# Fitting a nanobody to an archaeal transcriptional regulator

A largely helical site on an archaeal transcriptional regulator posed a mixed chemical problem: a binder had to cover tryptophan, methionine and valine side chains while accommodating nearby charges and exposed backbone. All structures and outcomes here came from computation, and no affinity was measured.

Target sequence: MPWDEISYTVASKTRKSVVLKLTVPRTPTFLANNLKINLANISRALTELEEKGIVECLTPDQRVGKIYSLTKKGNEVISTIKTMEET

Starting nanobody: EVQLVESGGGLVQPGGSLRLSCAASGSISRILGMAWYRQAPGKGRELVAGIISSGGTDYADSVKGRFTISRDNAKNTLYLQMNSLRPEDTAVYYCAFLAILRGADTPNTYWGQGTLVTVSS

Computed backbone of the complex, before any changes:
Amino acid sequence: MPWDEISYTVASKTRKSVVLKLTVPRTPTFLANNLKINLANISRALTELEEKGIVECLTPDQRVGKIYSLTKKGNEVISTIKTMEET
Amino acid sequence: EVQLVESGGGLVQPGGSLRLSCAASGSISRILGMAWYRQAPGKGRELVAGIISSGGTDYADSVKGRFTISRDNAKNTLYLQMNSLRPEDTAVYYCAFLAILRGADTPNTYWGQGTLVTVSS
């Protein structure tokens, strides 16, 4: 259970919201528009989550339209968050 | 305000046992999870064991079979039973609660000040 990554994610509303939307691969622009959070904050959250190994960029060589998805650890984080909140 | 008070650390010989306690006080609305971390000199902090609100537990590979995490929800108290202690278990042990305070709408992680465990070689 990736405890450090779970607590890091839920401590920020932005990080938590981003992780929950990445069950399907998304661009930063999609996330900003869908969550109604400015792009700079979305980009910061993605960078933070990527450094923790929670998300990954599927298109690292693209300059425009980078696509992000959850890692295996990121999927474990989401599963645990849902279990924590049900009780 | 939340306060976490750790106790039970000390000096012990290899093969010995210690039981750590961490009691939470303050205006906690909900506890989502609790964990023990440790930090040895010159090393980063590492997770030792965690327990989530649904009862699920997890352990670092280095302590499986030797350490047991448990809790008393009525007392908001977290425990770590450490058996078969080894010199490499020497560290400052921290408890952490992932909790929502009364009046808050998001969880935060709250840390204790740490308790030193020394296993003499």

Numbering runs sequentially along each chain, without an antibody scheme. Initially, the nanobody's framework and first two binding loops, CDR1 and CDR2, surrounded target W3. Those loops also reached target M84, while CDR3 met target S7, V10 and K13. Each variant was made from, and compared with, the best design so far, called the reference.

## CDR2 and CDR3 across the site

The first variant was I51L/D105L. Binder I51 had only grazed target W3, whereas D105 had formed a salt bridge with target K13. The modelled interface deteriorated. No reliable binding arrangement emerged, plausibly because leucine could not pair with the lysine's charge, although I51L may also have contributed.

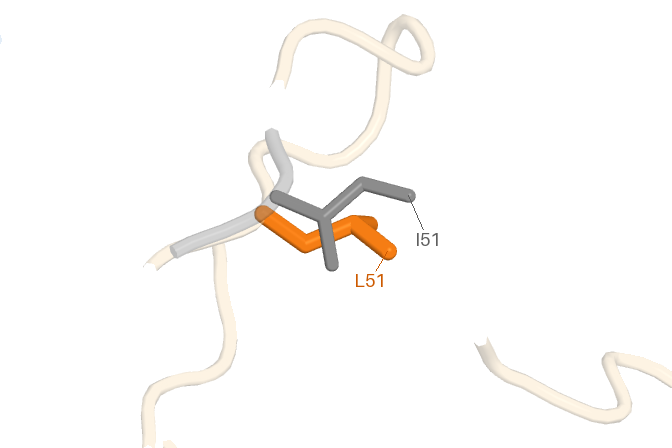
I51L is shown with the old side chain gray and the new one orange, with no target residue (blue in other close-ups) near enough to draw. Dashes in these pictures mark polar contacts in a single prediction; the text goes by what most predictions agree on, which may be fewer bonds.

S53H/N108S replaced a serine hydrogen-bonded to the backbone of target M84 and an asparagine at the fringe of target A11. This variant came out behind in the prediction. Its placement was uncertain, and a histidine ring may have fitted poorly where a small hydroxyl had approached the backbone.

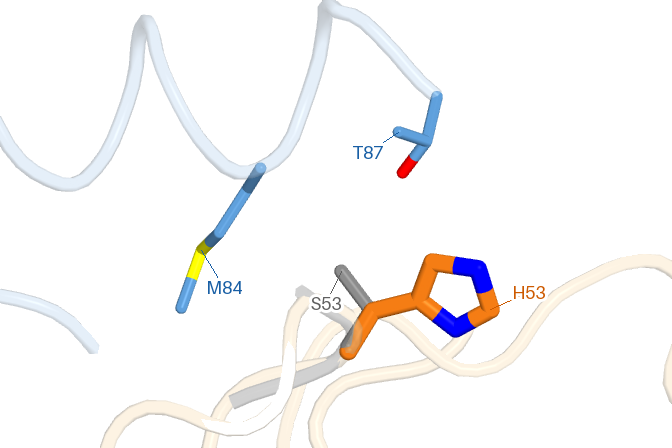
S53H is shown beside target M84 and T87.

G50V/D105E/P107W changed a glycine with no steady target contact, the aspartate paired with target K13, and a proline resting on target V10. The modelled interface improved greatly, and this variant became the reference. V50 now lay against target M1 and W3, E105 kept the salt bridge, and W107 still covered target V10. Binder R30 also gained contact with target E85. Valine probably filled a nonpolar gap, while tryptophan offered a broader surface, but the gain belonged to the three substitutions together.

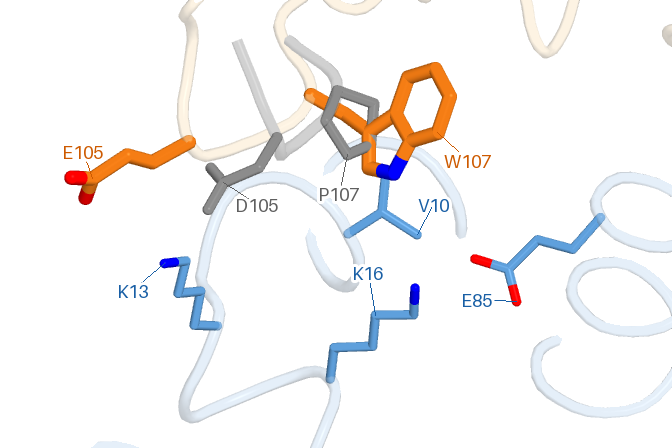
P107W and D105E appear with target V10, K13, K16 and E85.

## The surfaces around target M1, W3 and M84

In G33Y/L98I, the old glycine had lightly brushed target W3 and M84, and the leucine had rested against target W3, S7 and V10. The variant was far inferior by the score. Y33 contacted target W3 and M84 and hydrogen-bonded to the W3 backbone, but the nanobody shifted, leaving I98 only grazing target S7. Binder A35 lost its contact with target W3, Y37 its hydrogen bond to that residue, and R30 its packing against target E85. The added ring, the altered branching or both apparently disturbed the existing fit.

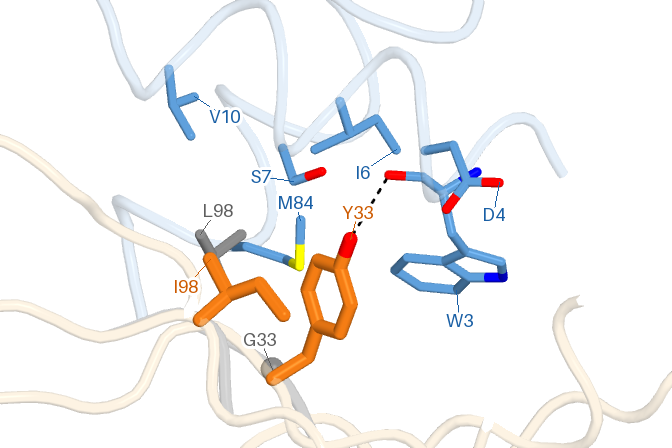
G33Y and L98I are shown among target W3, S7, V10 and M84.

V50G/E105D restored two starting residues, replacing the valine against target M1 and W3 and the glutamate paired with target K13. It fell far behind in the prediction, with no dependable placement. W107 alone was therefore insufficient to sustain the earlier gain, which seemed to need valine's bulk, glutamate's longer reach or both.

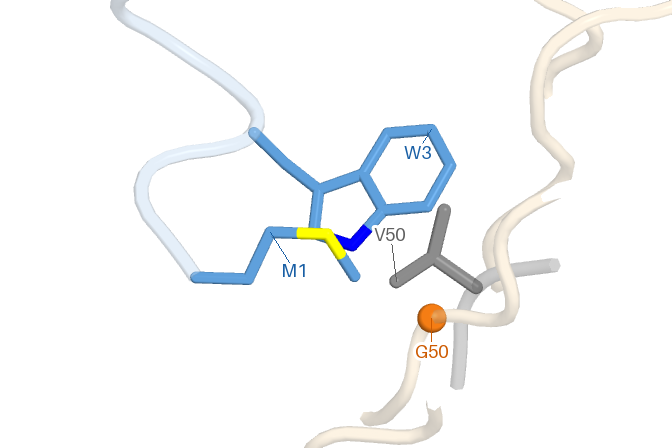
V50G is shown next to target M1 and W3.

D58N/L98F altered an aspartate that touched target M1 and hydrogen-bonded to its backbone, together with the leucine against target W3, S7 and V10. The pair was expected to hurt considerably. The new contacts could not be assigned, but phenylalanine may have crowded the helix, and neutral asparagine may have been a poorer backbone partner.

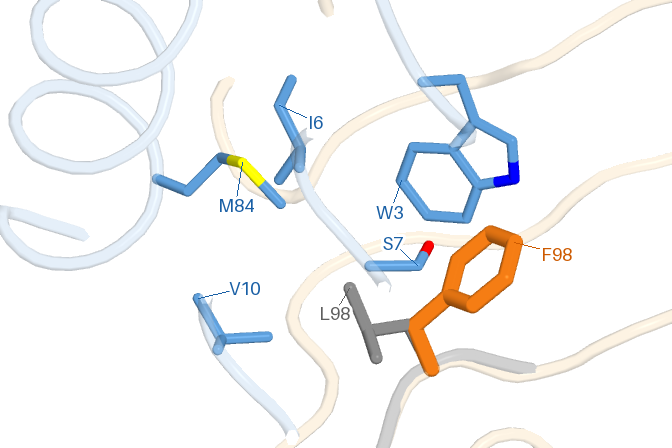
L98F, overlaid on the reference pose, appears with target W3, I6, S7, V10 and M84.

L32A/V50S exchanged the leucine against target M84 and the valine against target M1 and W3. The modelled interface deteriorated sharply, leaving no trustworthy arrangement. Both substitutions reduced nonpolar surface, and serine probably covered the target's methionine and tryptophan less well than valine had.

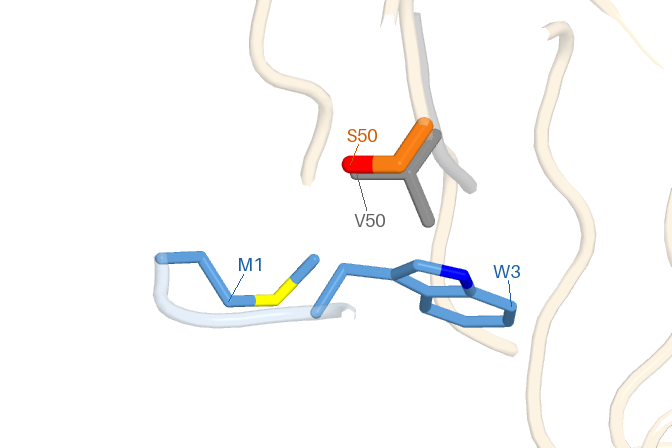
V50S is drawn with target M1 and W3.

G33L/D58Y changed the glycine bordering target W3 and M84 and the aspartate bonded to the backbone of target M1. This variant was predicted to bind much more weakly. Its orientation remained unresolved. Position 33 may have lacked room for leucine, or tyrosine may have failed to reproduce the compact carboxylate's hydrogen bond.

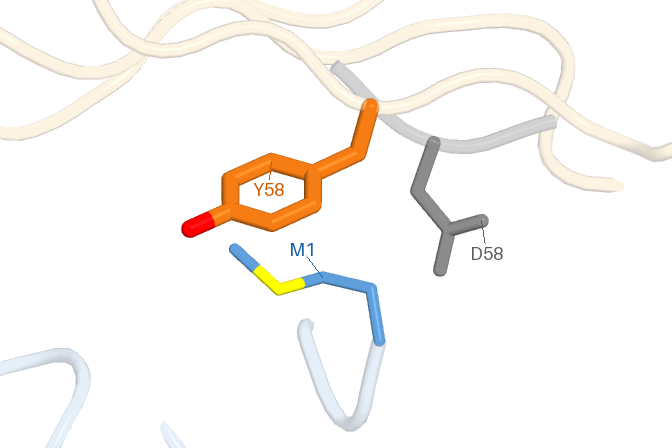
D58Y is shown beside target M1.

Next came R30K/S54G/L98Y. Binder R30 had hydrogen-bonded to the backbones of target M84, E85 and T87, S54 had skimmed target T83 and T87, and L98 had met target W3, S7 and V10. The combination came out far behind in the prediction and could not be placed reliably. Lysine offered fewer hydrogen-bonding directions than arginine, and tyrosine brought a large, partly polar group to a mostly nonpolar patch; either could have mattered.

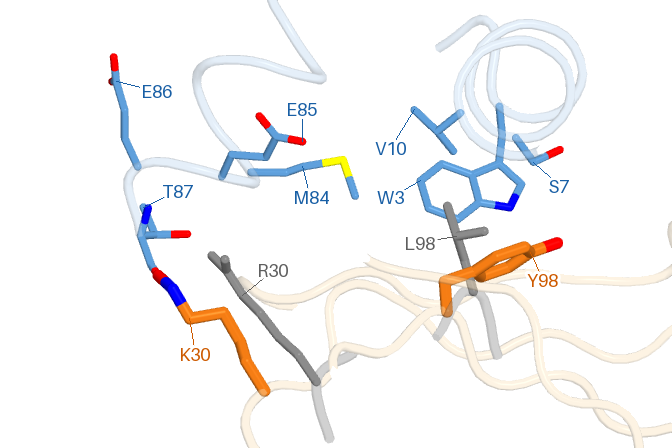
R30K and L98Y appear with target W3, S7, V10, M84, E85 and T87.

S53P/L98Q replaced the serine bonded to target T87 and the M84 backbone, plus the leucine on target W3, S7 and V10. It was markedly inferior by the score. No credible complex resulted, perhaps because proline removed the hydroxyl and constrained the loop, while glutamine introduced an amide that would be costly to bury.

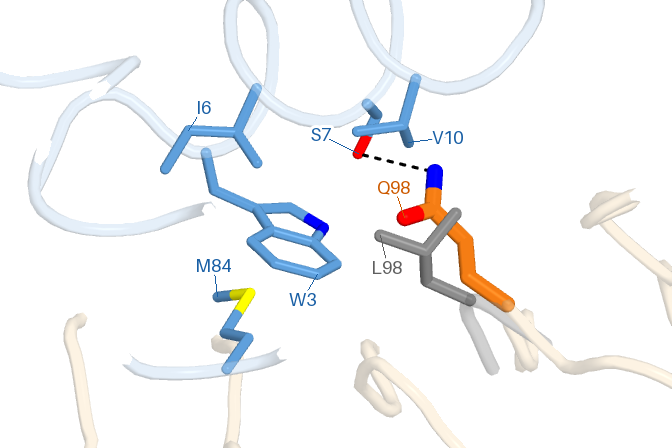
L98Q is shown among target W3, I6, S7, V10 and M84.

A35R/S54Y/D58I changed an alanine against target W3, the serine near target T83 and T87, and the aspartate bonded to target M1. The modelled interface deteriorated greatly, and its geometry became uncertain. Arginine was probably hard to accommodate in alanine's space, and isoleucine's side chain could not hydrogen-bond, though neither effect was isolated.

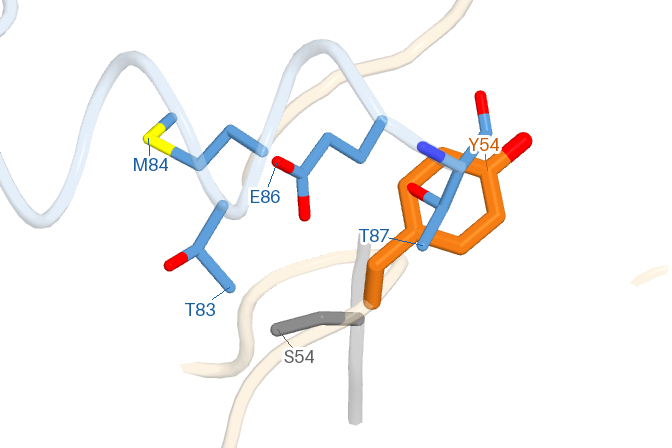
S54Y, overlaid on the reference pose, appears with target T83, M84, E86 and T87.

## The rim of the interface

G56K/N108Q involved a glycine in faint contact with target M1 and an asparagine without a steady partner. The variant was superior by the score and became the reference. K56 lay against target M1, while Q108 just reached target A11. Lysine's hydrocarbon stem may have covered the methionine while leaving its charge in water, although Q108 could have shared in the gain.

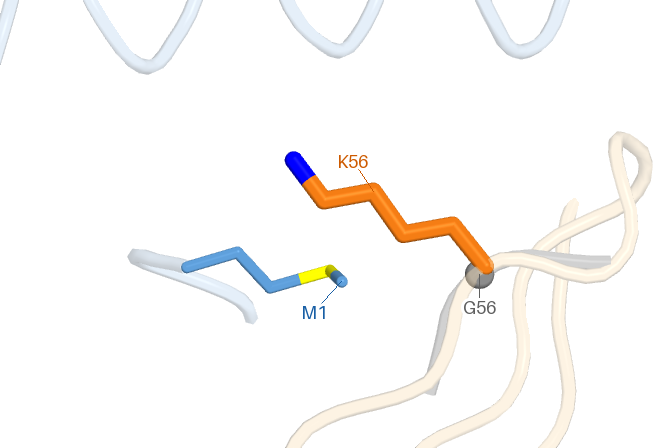
G56K is shown beside target M1.

S29F/L32N replaced a serine with no persistent target contact and the leucine against target M84. It came out ahead in the prediction, and both substitutions were carried forward. F29 still had no steady partner, and N32 still touched target M84. Elsewhere, binder Y37 gained packing with target W3, S54 met target T87, and W107 formed a backbone-to-backbone hydrogen bond with target V10. The contacts at the substituted positions did not explain the gain; the loops may have settled differently.

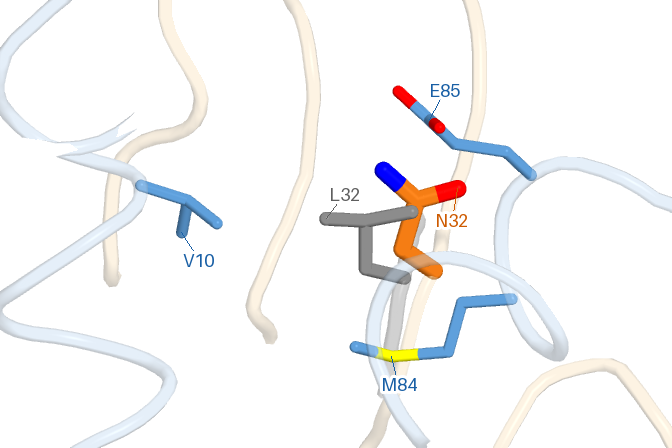
L32N is drawn with target V10, M84 and E85.

## CDR3 along target V10 and K13

L98I/E105K altered the leucine on target W3 and V10 and the glutamate paired with target K13. Much weaker binding was predicted, with no well-defined arrangement. Putting lysine opposite lysine probably turned attraction into repulsion. Isoleucine, which branches closer to the backbone than leucine, may also have fitted badly, as suspected in G33Y/L98I.

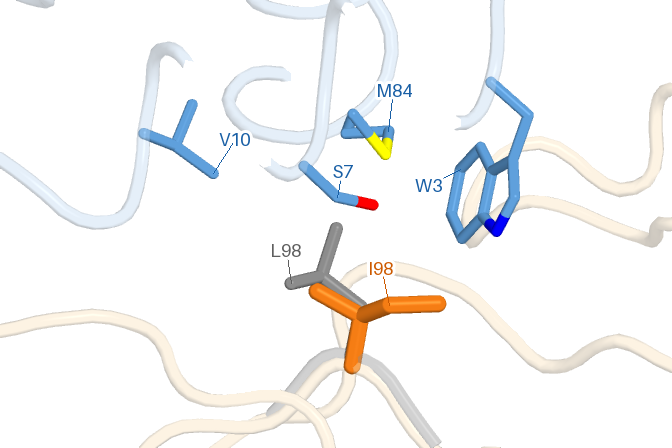
L98I, overlaid on the reference pose, appears with target W3, S7, V10 and M84.

N32L/W107F changed the asparagine against target M84 and the tryptophan that by then spanned target V10, I81, M84 and E85. The prediction was essentially unchanged, so the reference was retained. L32 touched target M84, while F107 kept only the packing against target V10. Binder L98 gained contact with target S7, and S54 lost it with target T87. Either both positions tolerated these alternatives, or opposing effects cancelled.

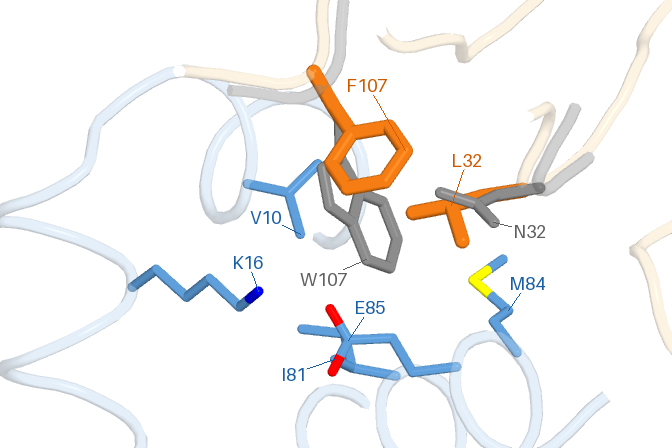
W107F and N32L are shown with target V10, K16, I81, M84 and E85.

## The loops between target W3 and M84

I52K/S53D replaced an isoleucine touching target M1, W3 and M84 and the serine bonded to the target's M84 backbone. The variant was far inferior by the score and had no reliable placement. Lysine probably brought charge into a nonpolar cluster, while an ionized aspartate could not donate a hydrogen bond as serine could.

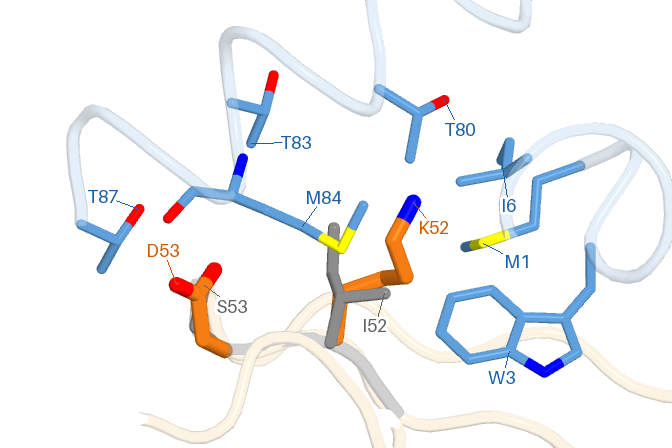
I52K and S53D, overlaid on the reference pose, appear with target M1, W3, M84 and T87.

V50L/K56R exchanged the valine against target M1 and W3 and the lysine against target M1. The modelled interface deteriorated. Both new residues kept those partners, and binder L98 gained contact with target S7, but I52 lost its contact with target W3. The longer leucine may have displaced its neighbour, although an effect of arginine could not be excluded.

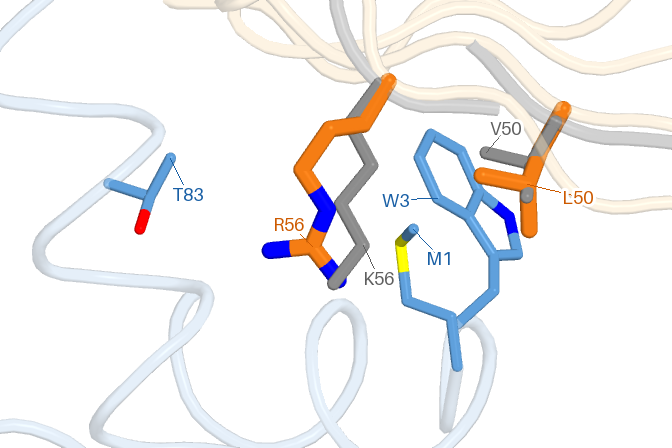
V50L and K56R are drawn with target M1, W3 and T83.

G33A/L98Y changed the glycine grazing target W3 and the leucine on target W3 and V10. These substitutions were expected to hurt severely. No convincing arrangement was found. Crowding near the target's tryptophan was plausible, but the added methyl group could not be judged separately from the aromatic ring.

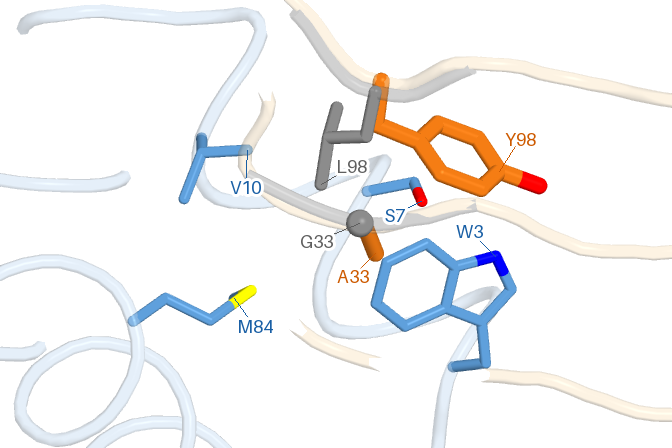
L98Y and G33A appear with target W3, S7, V10 and M84.

N32F/T106R replaced the asparagine against target M84 and a threonine against target A11 and K13. The variant came out far behind in the prediction. F32 reached target W3, I6, T80 and M84, but R106 only brushed target A11. Binder R30 and S53 lost their hydrogen bonds to the backbone of target M84, and I52 lost contact with that residue. The ring may have wedged these partners apart, while arginine may have been repelled by target K13.

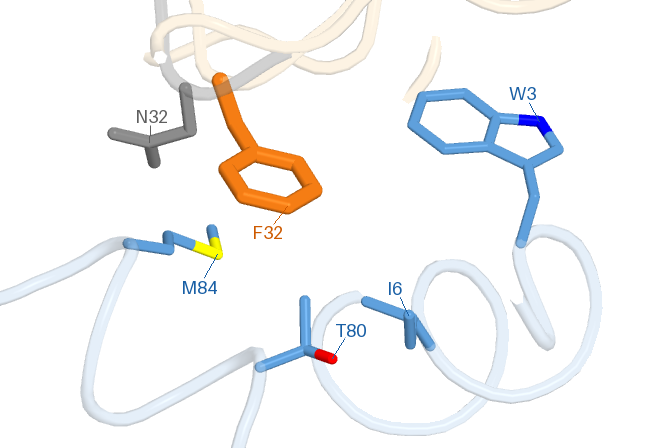
N32F is shown among target W3, I6, T80 and M84.

## The whole interface

The best design was the reference established by S29F/L32N, carrying S29F/L32N/G50V/G56K/D105E/P107W/N108Q in all. It was far superior to the starting nanobody by the score, although confidence in its predicted interface was moderate.

Final sequence: EVQLVESGGGLVQPGGSLRLSCAASGSIFRINGMAWYRQAPGKGRELVAVIISSGKTDYADSVKGRFTISRDNAKNTLYLQMNSLRPEDTAVYYCAFLAILRGAETWQTYWGQGTLVTVSS

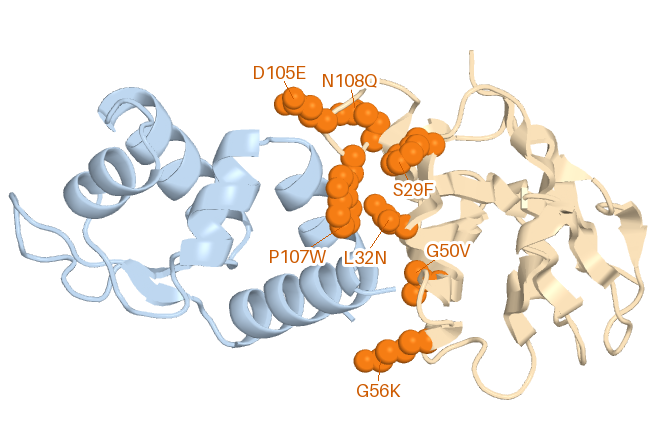
The final complex is shown with the target pale blue, the binder pale orange and side chains that differ from the start as orange spheres.

The predictions favored a closely fitted, mostly nonpolar surround for target W3, supplied by binder A35, Y37, L47, V50, I52 and L98. Variants with glycine, serine or leucine in place of V50 fell behind, as did all that replaced L98 or enlarged G33. Because substitutions always came in groups, these preferences remained inferences.

Around that core, the favored design offered hydrogen bonds from binder R30 and S53 to the backbone of target M84, from D58 to that of target M1, and from Y37 to target D4. Binder K56 laid a long side chain against target M1, acidic E105 faced target K13, and an aromatic residue at 107 covered target V10. Position 32 accepted medium-sized asparagine or leucine beside target M84. The predictions argued against charge in the nonpolar core, positive residues near target K13, and bulky rings that gained contacts of their own at the expense of their neighbours'.